Scientist: The target is a hydroxymyristoyl-ACP dehydratase from Saprospiraceae: MLKDDFFFITHFLQKESNILLFEIKLNKDHEIFDGHFPDFPIVPGVFTLQMIKELTEYHLNLSMNVISINKLKFLTPINPNEHINLQVEINYTFSESEVYINTASIFSGQITFFKLNKAVYKY

The starting design is a 67-residue minibinder: MTKEELIKLLKEYVDAFKATDDKERKKELYFKINKVLYELSEVSDDIDSKFFELFQGVIWEGYKLFQ

Folding the sequences together gives this model.
């Protein structure tokens, strides 16, 4: 799990029944930044997707596996030396066996780092 | 590079990642995969479901290399 190793939840707000807002803090001293990249630490792009998955699992108290992703975009690299505290907004719905992430984003103030549209998970 | 060239490169790196048992080689390939994925997102907003298979195994195996 990335949670409690790569990142830590610092605040949570359920804005609406289906809209979650997390505040998280990155572990800027994590070993992965030594190799990614020595002079320019950047959160690996695949970690942004994993963080959204883990935050959703935490909120719903379930374990889920990704089935499909319609669209994702890495807008701006996340350098933990510049942005150690991040906001993650997740718009989700669910059925008997599936969780739908309609949209999710990782941002800090007005800077958006990552966007996800229409991801489907099975639990 | 074009979207198609990046997709081909991504598949090649993922295949190489799965084919080696050398931890240091896997780490190198993991970083190359993440770099290609980042470059791919700069030229395409649309990453279809077939890249999803490439991500799942790599995400977890890659993270474990730094545990």

Where do they meet?

Colleague: The binder's second helix lies against target Gly35, His36, Pro44, Val46, Phe74 and Pro77. The following loop runs beside the target strand at Lys71 to Lys73, and the third helix reaches target Ile32, Val46, Phe47, Gln50, Val66 and the N-terminus. Every structure and outcome here comes from prediction, not from measurement.

Scientist: What does F66E do in the binder's third helix?

Colleague: It is predicted to be deleterious. Phe66 rests against target Ile32, whereas the glutamate cannot be placed reliably. Trading a hydrophobic contact for a charge is a plausible cost, though the uncertain structure cannot confirm it. Phe66 stays.

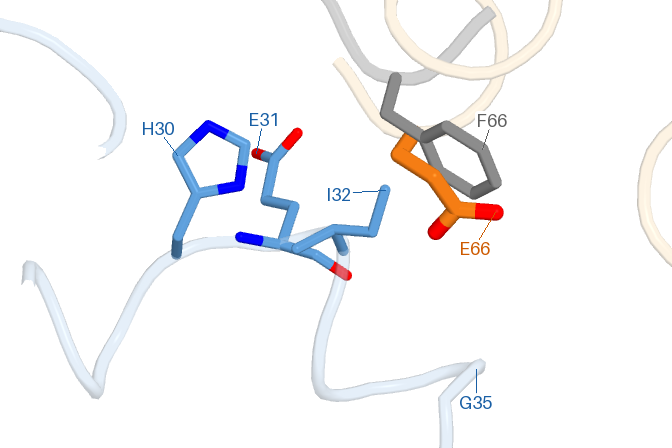
F66E is shown near target His30, Glu31, Ile32 and Gly35, with the old side chain gray, the new one orange and target residues blue. These views use one predicted model apiece and draw its polar contacts as dashes; some don't hold up in repeat predictions, and the text doesn't count them.

Scientist: And D48S, in the binder's loop?

Colleague: That is predicted to be neutral. Asp48 only grazes target Ile69, and serine finds no consistent partner, so this side chain seems to contribute little. Neutral mutations are not carried forward.

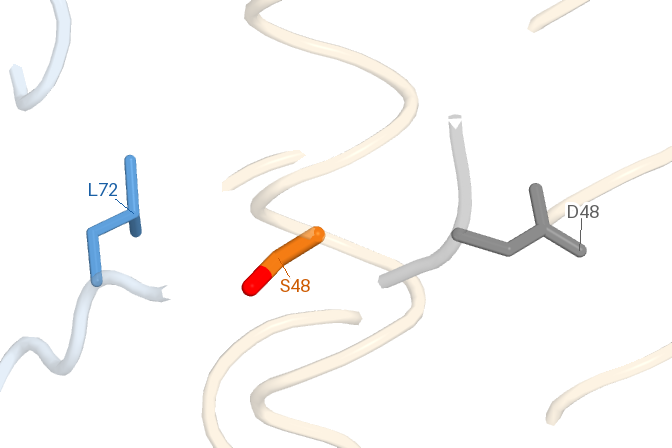
D48S is shown near target Leu72, with the old binder superimposed on the new pose.

Scientist: What about Y38F, in the second helix?

Colleague: It comes out level. Tyr38 contacts target Phe74 and Pro77, and phenylalanine retains the proline contact. The hydroxyl appears dispensable at this stage, but removing it gains nothing.

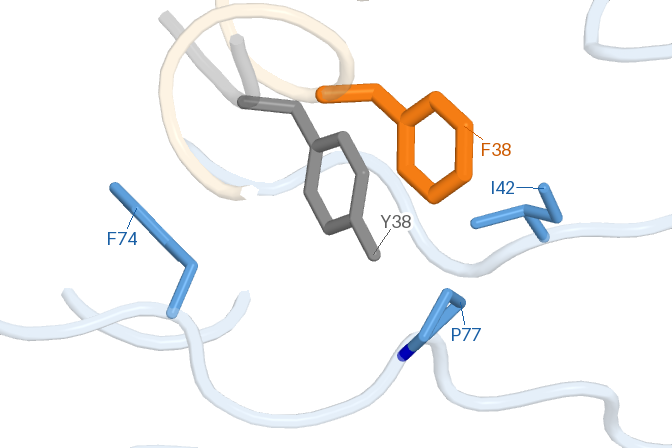
Y38F is shown with target Ile42, Phe74 and Pro77.

Scientist: How does F52A fare?

Colleague: The calculation is indifferent to it. Phe52, early in the third helix, lies against target Val66 and Ile67, while alanine meets Val66 and Ser68. The contacts do not explain why losing a whole ring costs so little.

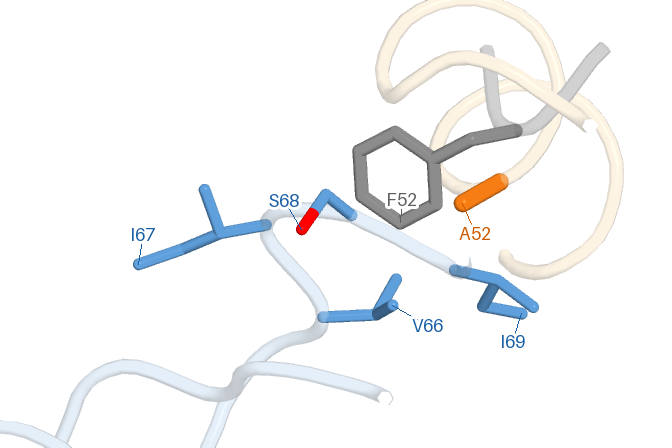
F52A is shown beside target Val66 through Ile69.

Scientist: And I47M, back in the loop?

Colleague: This mutant is also predicted to be neutral. Both side chains touch target Leu72, suggesting that either a branched or a flexible hydrophobic residue can serve.

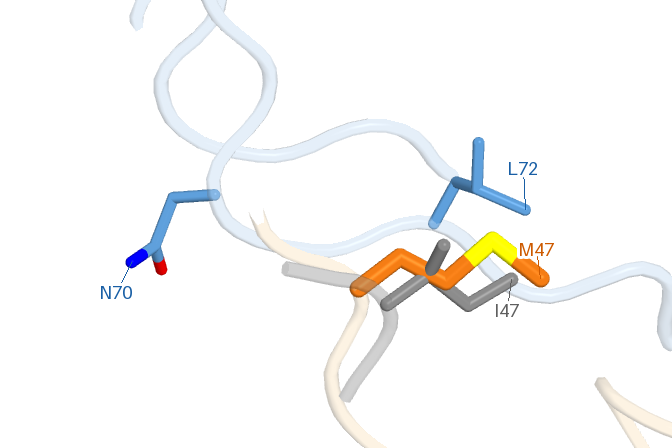
I47M is shown with target Asn70 and Leu72.

Scientist: What happens with Y63W, in the third helix?

Colleague: It comes out about even. Tyr63 contacts target Met1, Leu2 and Phe47, and hydrogen-bonds to Asp5 and the Met1 backbone. The tryptophan's placement is uncertain, so what replaces those interactions is unclear. The starting sequence remains the working design.

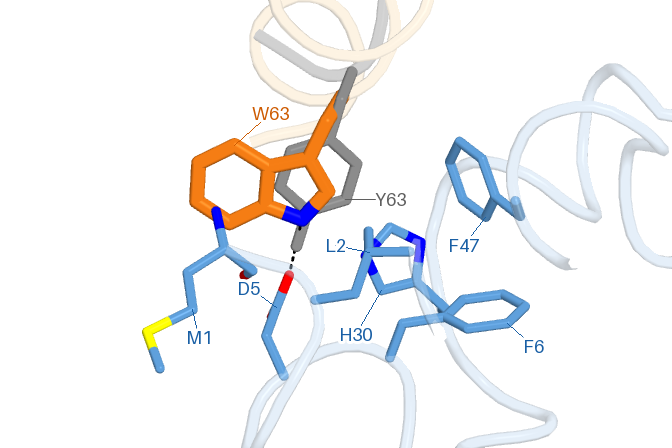
Y63W is shown with target Met1, Leu2, Asp5 and Phe47.

Scientist: And Y30F, in the second helix?

Colleague: It is computed to be favorable. Tyr30 touches target Val46, while phenylalanine also reaches Ile32, Pro44 and Phe47. Burying a hydroxyl without a partner is costly, so the bare ring probably settles more easily into this nonpolar patch. Y30F enters the working design.

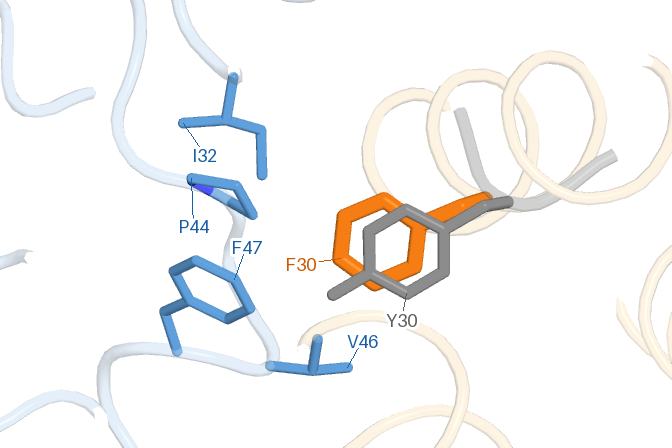
Y30F is shown with target Ile32, Pro44, Val46 and Phe47.

Scientist: What does S41N do further along that helix?

Colleague: It comes out behind in the prediction. In the working design, Ser41 touches target Phe74, hydrogen-bonds to its backbone, and uses its own backbone to bond with target Lys73. Asparagine keeps all this and also leans on Lys73, but binder Tyr38 loses target Pro77. The added bulk may shift the helix, and serine stays.

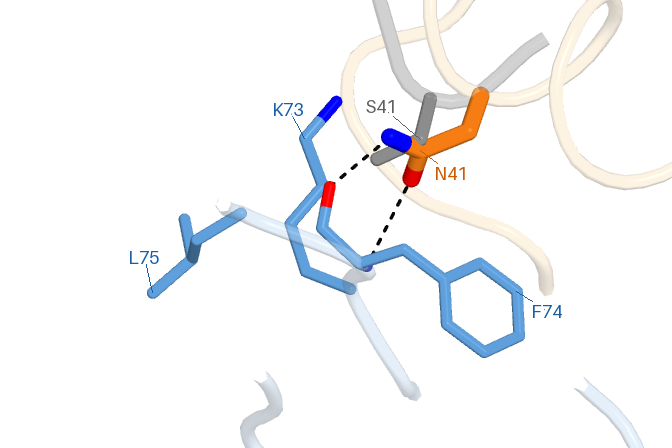
S41N is shown with target Lys73, Phe74 and Leu75.

Scientist: How about D46E, in the loop?

Colleague: The prediction hardly moves. Asp46 lies against target Lys71, whereas glutamate merely brushes target Asn70. The charge is conserved, and the altered contact seems to matter little in this design.

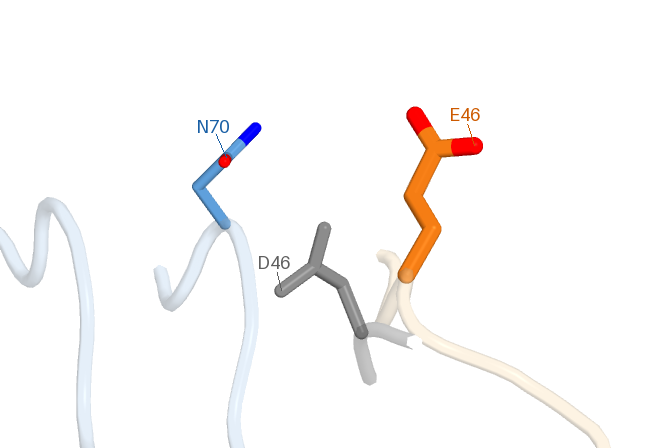
D46E is shown near target Asn70, with the old binder superimposed on the new pose.

Scientist: And W60E, in the third helix?

Colleague: It is strongly favored by the calculation. Trp60 scarcely reaches target Met1, while glutamate contacts target Val66. Binder Phe31, Tyr63 and Phe66 gain target Ile32, Gln50 and Phe47, respectively. Meanwhile, binder Gln56 loses target Val66, and binder Ile59 loses target Val46 and Gln50. Glu60 shows no salt bridge, so removing a bulky, underused ring may simply let the helices reseat. The working design becomes Y30F+W60E.

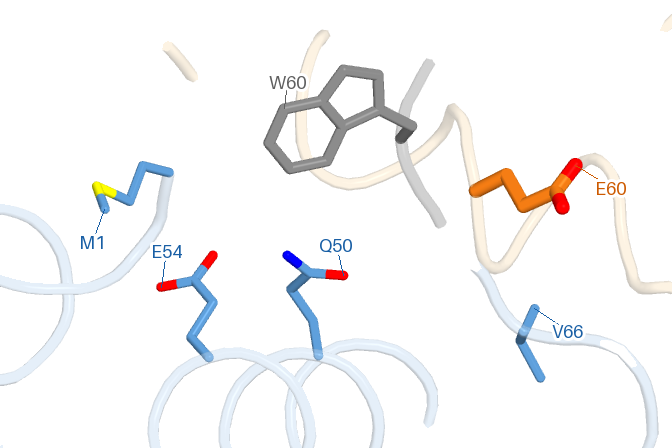
W60E is shown with target Met1, Gln50, Glu54 and Val66.

Scientist: What does D46E do on that background?

Colleague: Now it is computed to be unfavorable. Glutamate keeps aspartate's contact with target Lys71 and adds a salt bridge to it. However, binder Phe52 loses target Ile67 and Ser68, binder Glu60 loses target Val66, and binder Gln56 and Ile59 recover their earlier partners. This partial reversal of the reseating may outweigh the salt bridge. Asp46 stays.

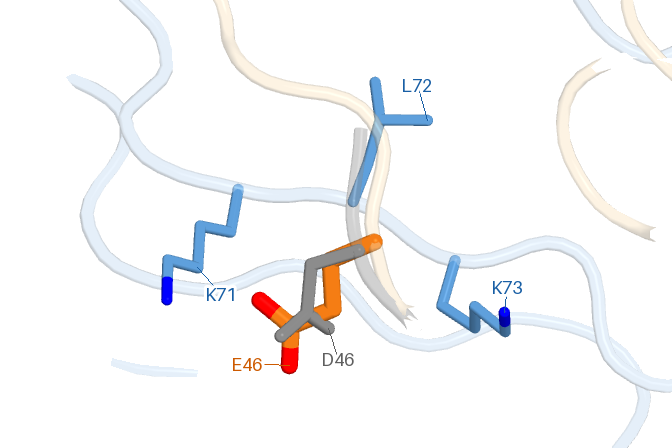
D46E is shown with target Lys71, Leu72 and Lys73.

Scientist: And S41E?

Colleague: The calculation disfavors it. Glutamate lies against target Lys73 and Phe74 but lacks serine's hydrogen bonds to them, although binder Ile59 regains target Val46. Since asparagine keeps those bonds and also falls behind, size is the likelier shared problem. Serine is retained.

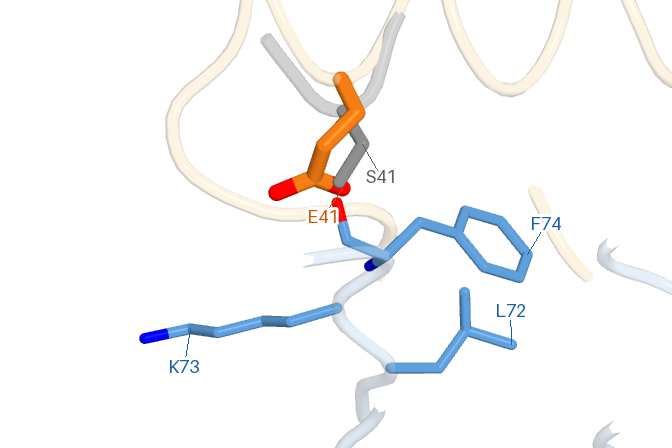
S41E is shown with target Leu72, Lys73 and Phe74.

Scientist: What about N34H, in the middle of the second helix?

Colleague: It is predicted to be strongly deleterious and is dropped. Asn34 contacts target His36, Pro44 and Val46, and hydrogen-bonds to the backbone of Gly45 and Val46, where a target helix begins. Histidine still touches Pro44 and Val46 but loses the bonds, and binder Ser49 loses its backbone pairing with target Asn70. A compact amide probably fits the exposed backbone at that helix end in a way the ring cannot.

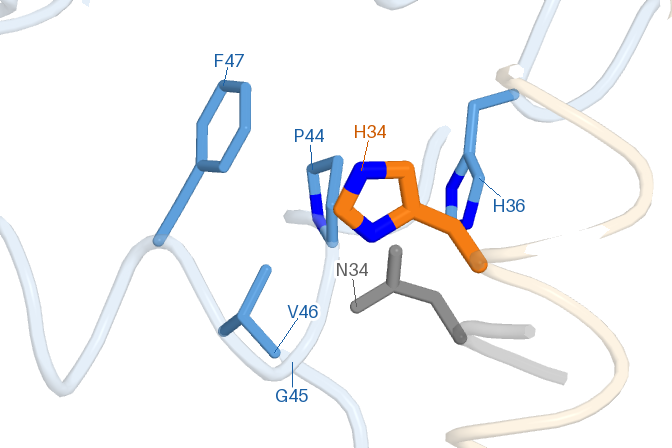
N34H is shown with target His36 and Pro44 through Phe47.

Scientist: How does I59R fare in the third helix?

Colleague: It comes out far behind in the prediction. Ile59 now touches target Leu49, whereas arginine meets target Val46 and hydrogen-bonds to Gln50. Binder Phe66 gains a backbone bond to target His30 but loses Phe47, while binder Phe52 and Glu60 lose target Ser68 and Val66. A long, charged side chain likely disturbs this largely nonpolar seam, so isoleucine stays.

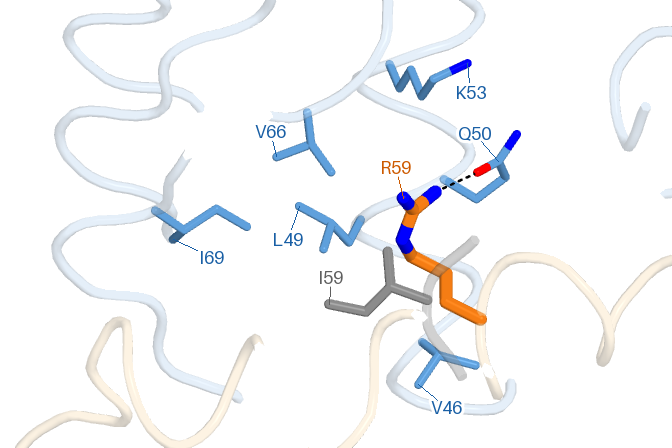
I59R is shown with target Val46, Leu49, Gln50 and Val66.

Scientist: And Y63I?

Colleague: That is predicted to be beneficial. Isoleucine keeps the tyrosine's current partners, target Leu2, Phe47 and Gln50. Binder Ser49 gains a backbone pairing with target Ile69, and binder Phe55 gains target Val46. Binder Phe52 trades target Ile67 and Ser68 for Leu49, while binder Asn34 loses target His36. The smaller hydrophobic residue may let the third helix sit closer. Y63I joins the working design.

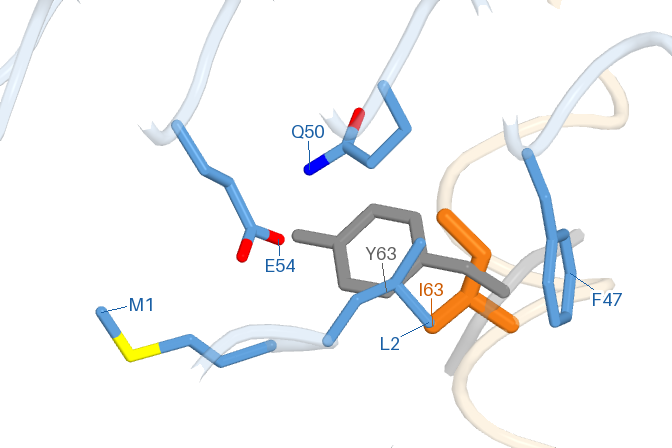
Y63I is shown with target Leu2, Phe47 and Gln50.

Scientist: What does F31H do in the second helix?

Colleague: It is computed to be neutral. Both rings contact target Ile32, Gly35 and His36. Histidine adds a hydrogen bond to His36, and binder Phe30 picks up target Ile32, but these gains may only repay the cost of burying a more polar ring. Phe31 stays.

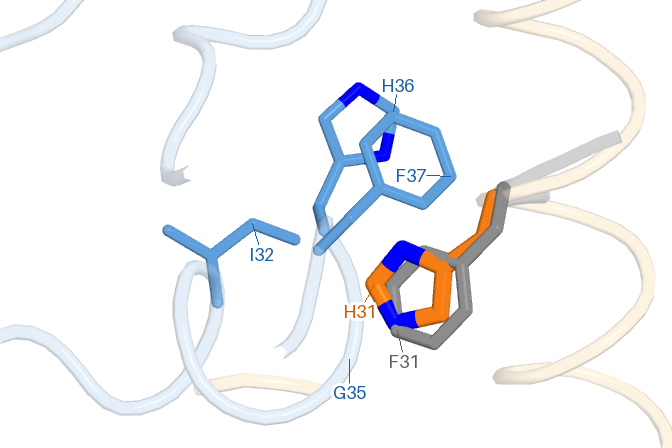
F31H is shown with target Ile32, Gly35, His36 and Phe37.

Scientist: And Q67R, at the binder's C-terminus?

Colleague: It is strongly disfavored by the calculation. Glutamine skims target Met1, Leu2 and Asp5, and arginine only grazes target Glu31. Far away, the backbones of binder Ser44, Asp45 and Ile47 lose their hydrogen bonds to target Lys73 and Leu72. Binder Asp45 gains a salt bridge to Lys73, and binder Phe30 and Ile59 gain target Ile32 and Gln50, apparently without compensating. The local contacts do not explain this distant effect. Gln67 stays.

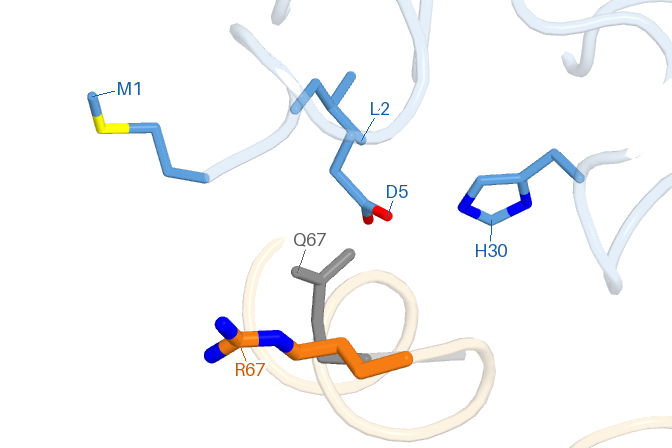
Q67R is shown with target Met1, Leu2, Asp5 and His30.

Scientist: What does S41N do in the current working design?

Colleague: It is computed to be highly unfavorable and is set aside. As before, asparagine preserves serine's hydrogen bonds and leans on target Lys73, while binder Tyr38 loses target Pro77. Binder Phe30 gains target Ile32, but the repeated loss again suggests crowding. Why the penalty is larger here is unclear.

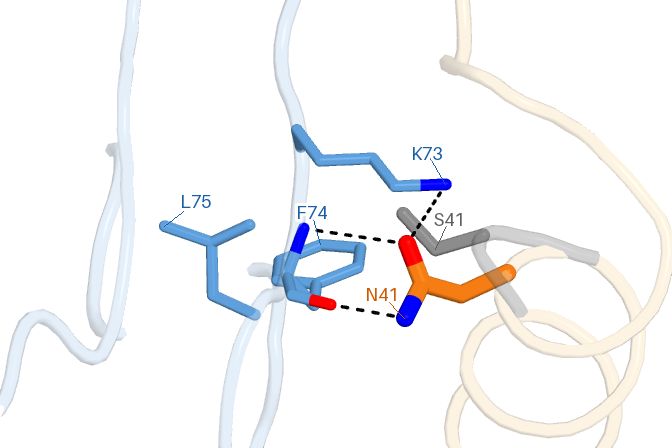
S41N is shown beside target Lys73, Phe74 and Leu75.

Scientist: And F52V?

Colleague: This mutant is predicted to be deleterious. Phe52 now contacts target Leu49, Val66 and Ile69, and valine misses Leu49. Binder Asp45 swaps its backbone bond with target Lys73 for a salt bridge, and binder Ile47 loses its backbone pairing with target Leu72. Target Ile32 passes from binder Phe31 to Phe30, and binder Ile59 gains target Gln50. Since alanine is tolerated in the starting design, the ring may matter only once it reaches Leu49. Phe52 stays.

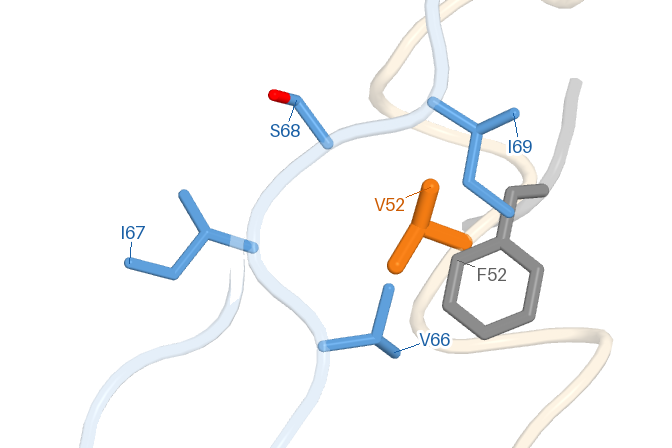
F52V is shown beside target Val66 through Ile69, with the old binder superimposed on the new pose.

Scientist: Which design is best overall?

Colleague: Y30F+W60E+Y63I, which comes out far ahead of the start and has a confidently predicted interface: MTKEELIKLLKEYVDAFKATDDKERKKELFFKINKVLYELSEVSDDIDSKFFELFQGVIEEGIKLFQ

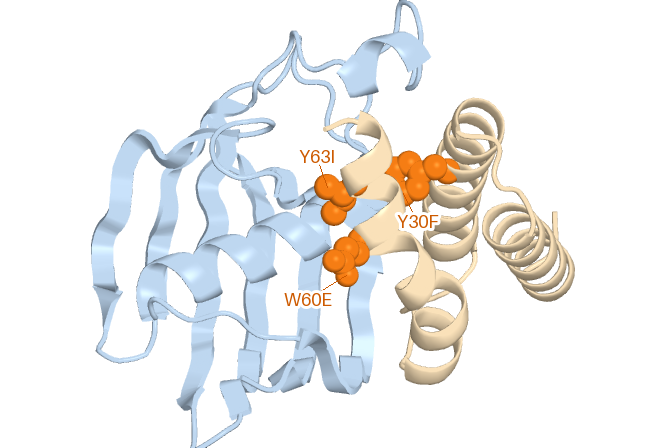
The whole final complex is shown with the target pale blue, the binder pale orange and the Y30F+W60E+Y63I side chains as orange spheres.

Scientist: What does this target want from a binder?

Colleague: The predictions favor a hydrophobic face held in place by compact polar residues. Binder Phe30, Phe55, Ile59 and Ile63 cover the patch around target Val46 and Phe47, and binder Phe52 reaches target Leu49, Val66 and Ile69. Binder Phe31 and Phe66 meet target Ile32, while binder Leu37, Tyr38 and Ile47 gather around target Phe74. There is some latitude, with histidine tolerated at binder position 31, phenylalanine at 38 and methionine at 47.

For hydrogen bonds to the target backbone, they favor asparagine at binder position 34 and serine at 41, with the binder backbone from 44 to 49 bonded along target Ile69 to Lys73. They also prefer phenylalanine to tyrosine at binder position 30, glutamate to tryptophan at 60, and isoleucine to tyrosine at 63.

They disfavor enlarging binder residues 34 and 41, placing arginine at 59 or 67 or glutamate at 66, and shrinking Phe52 once it reaches target Leu49. A new salt bridge or hydrogen bond does not ensure a predicted gain, so each mutation is best judged by its effect on the whole interface of the current design.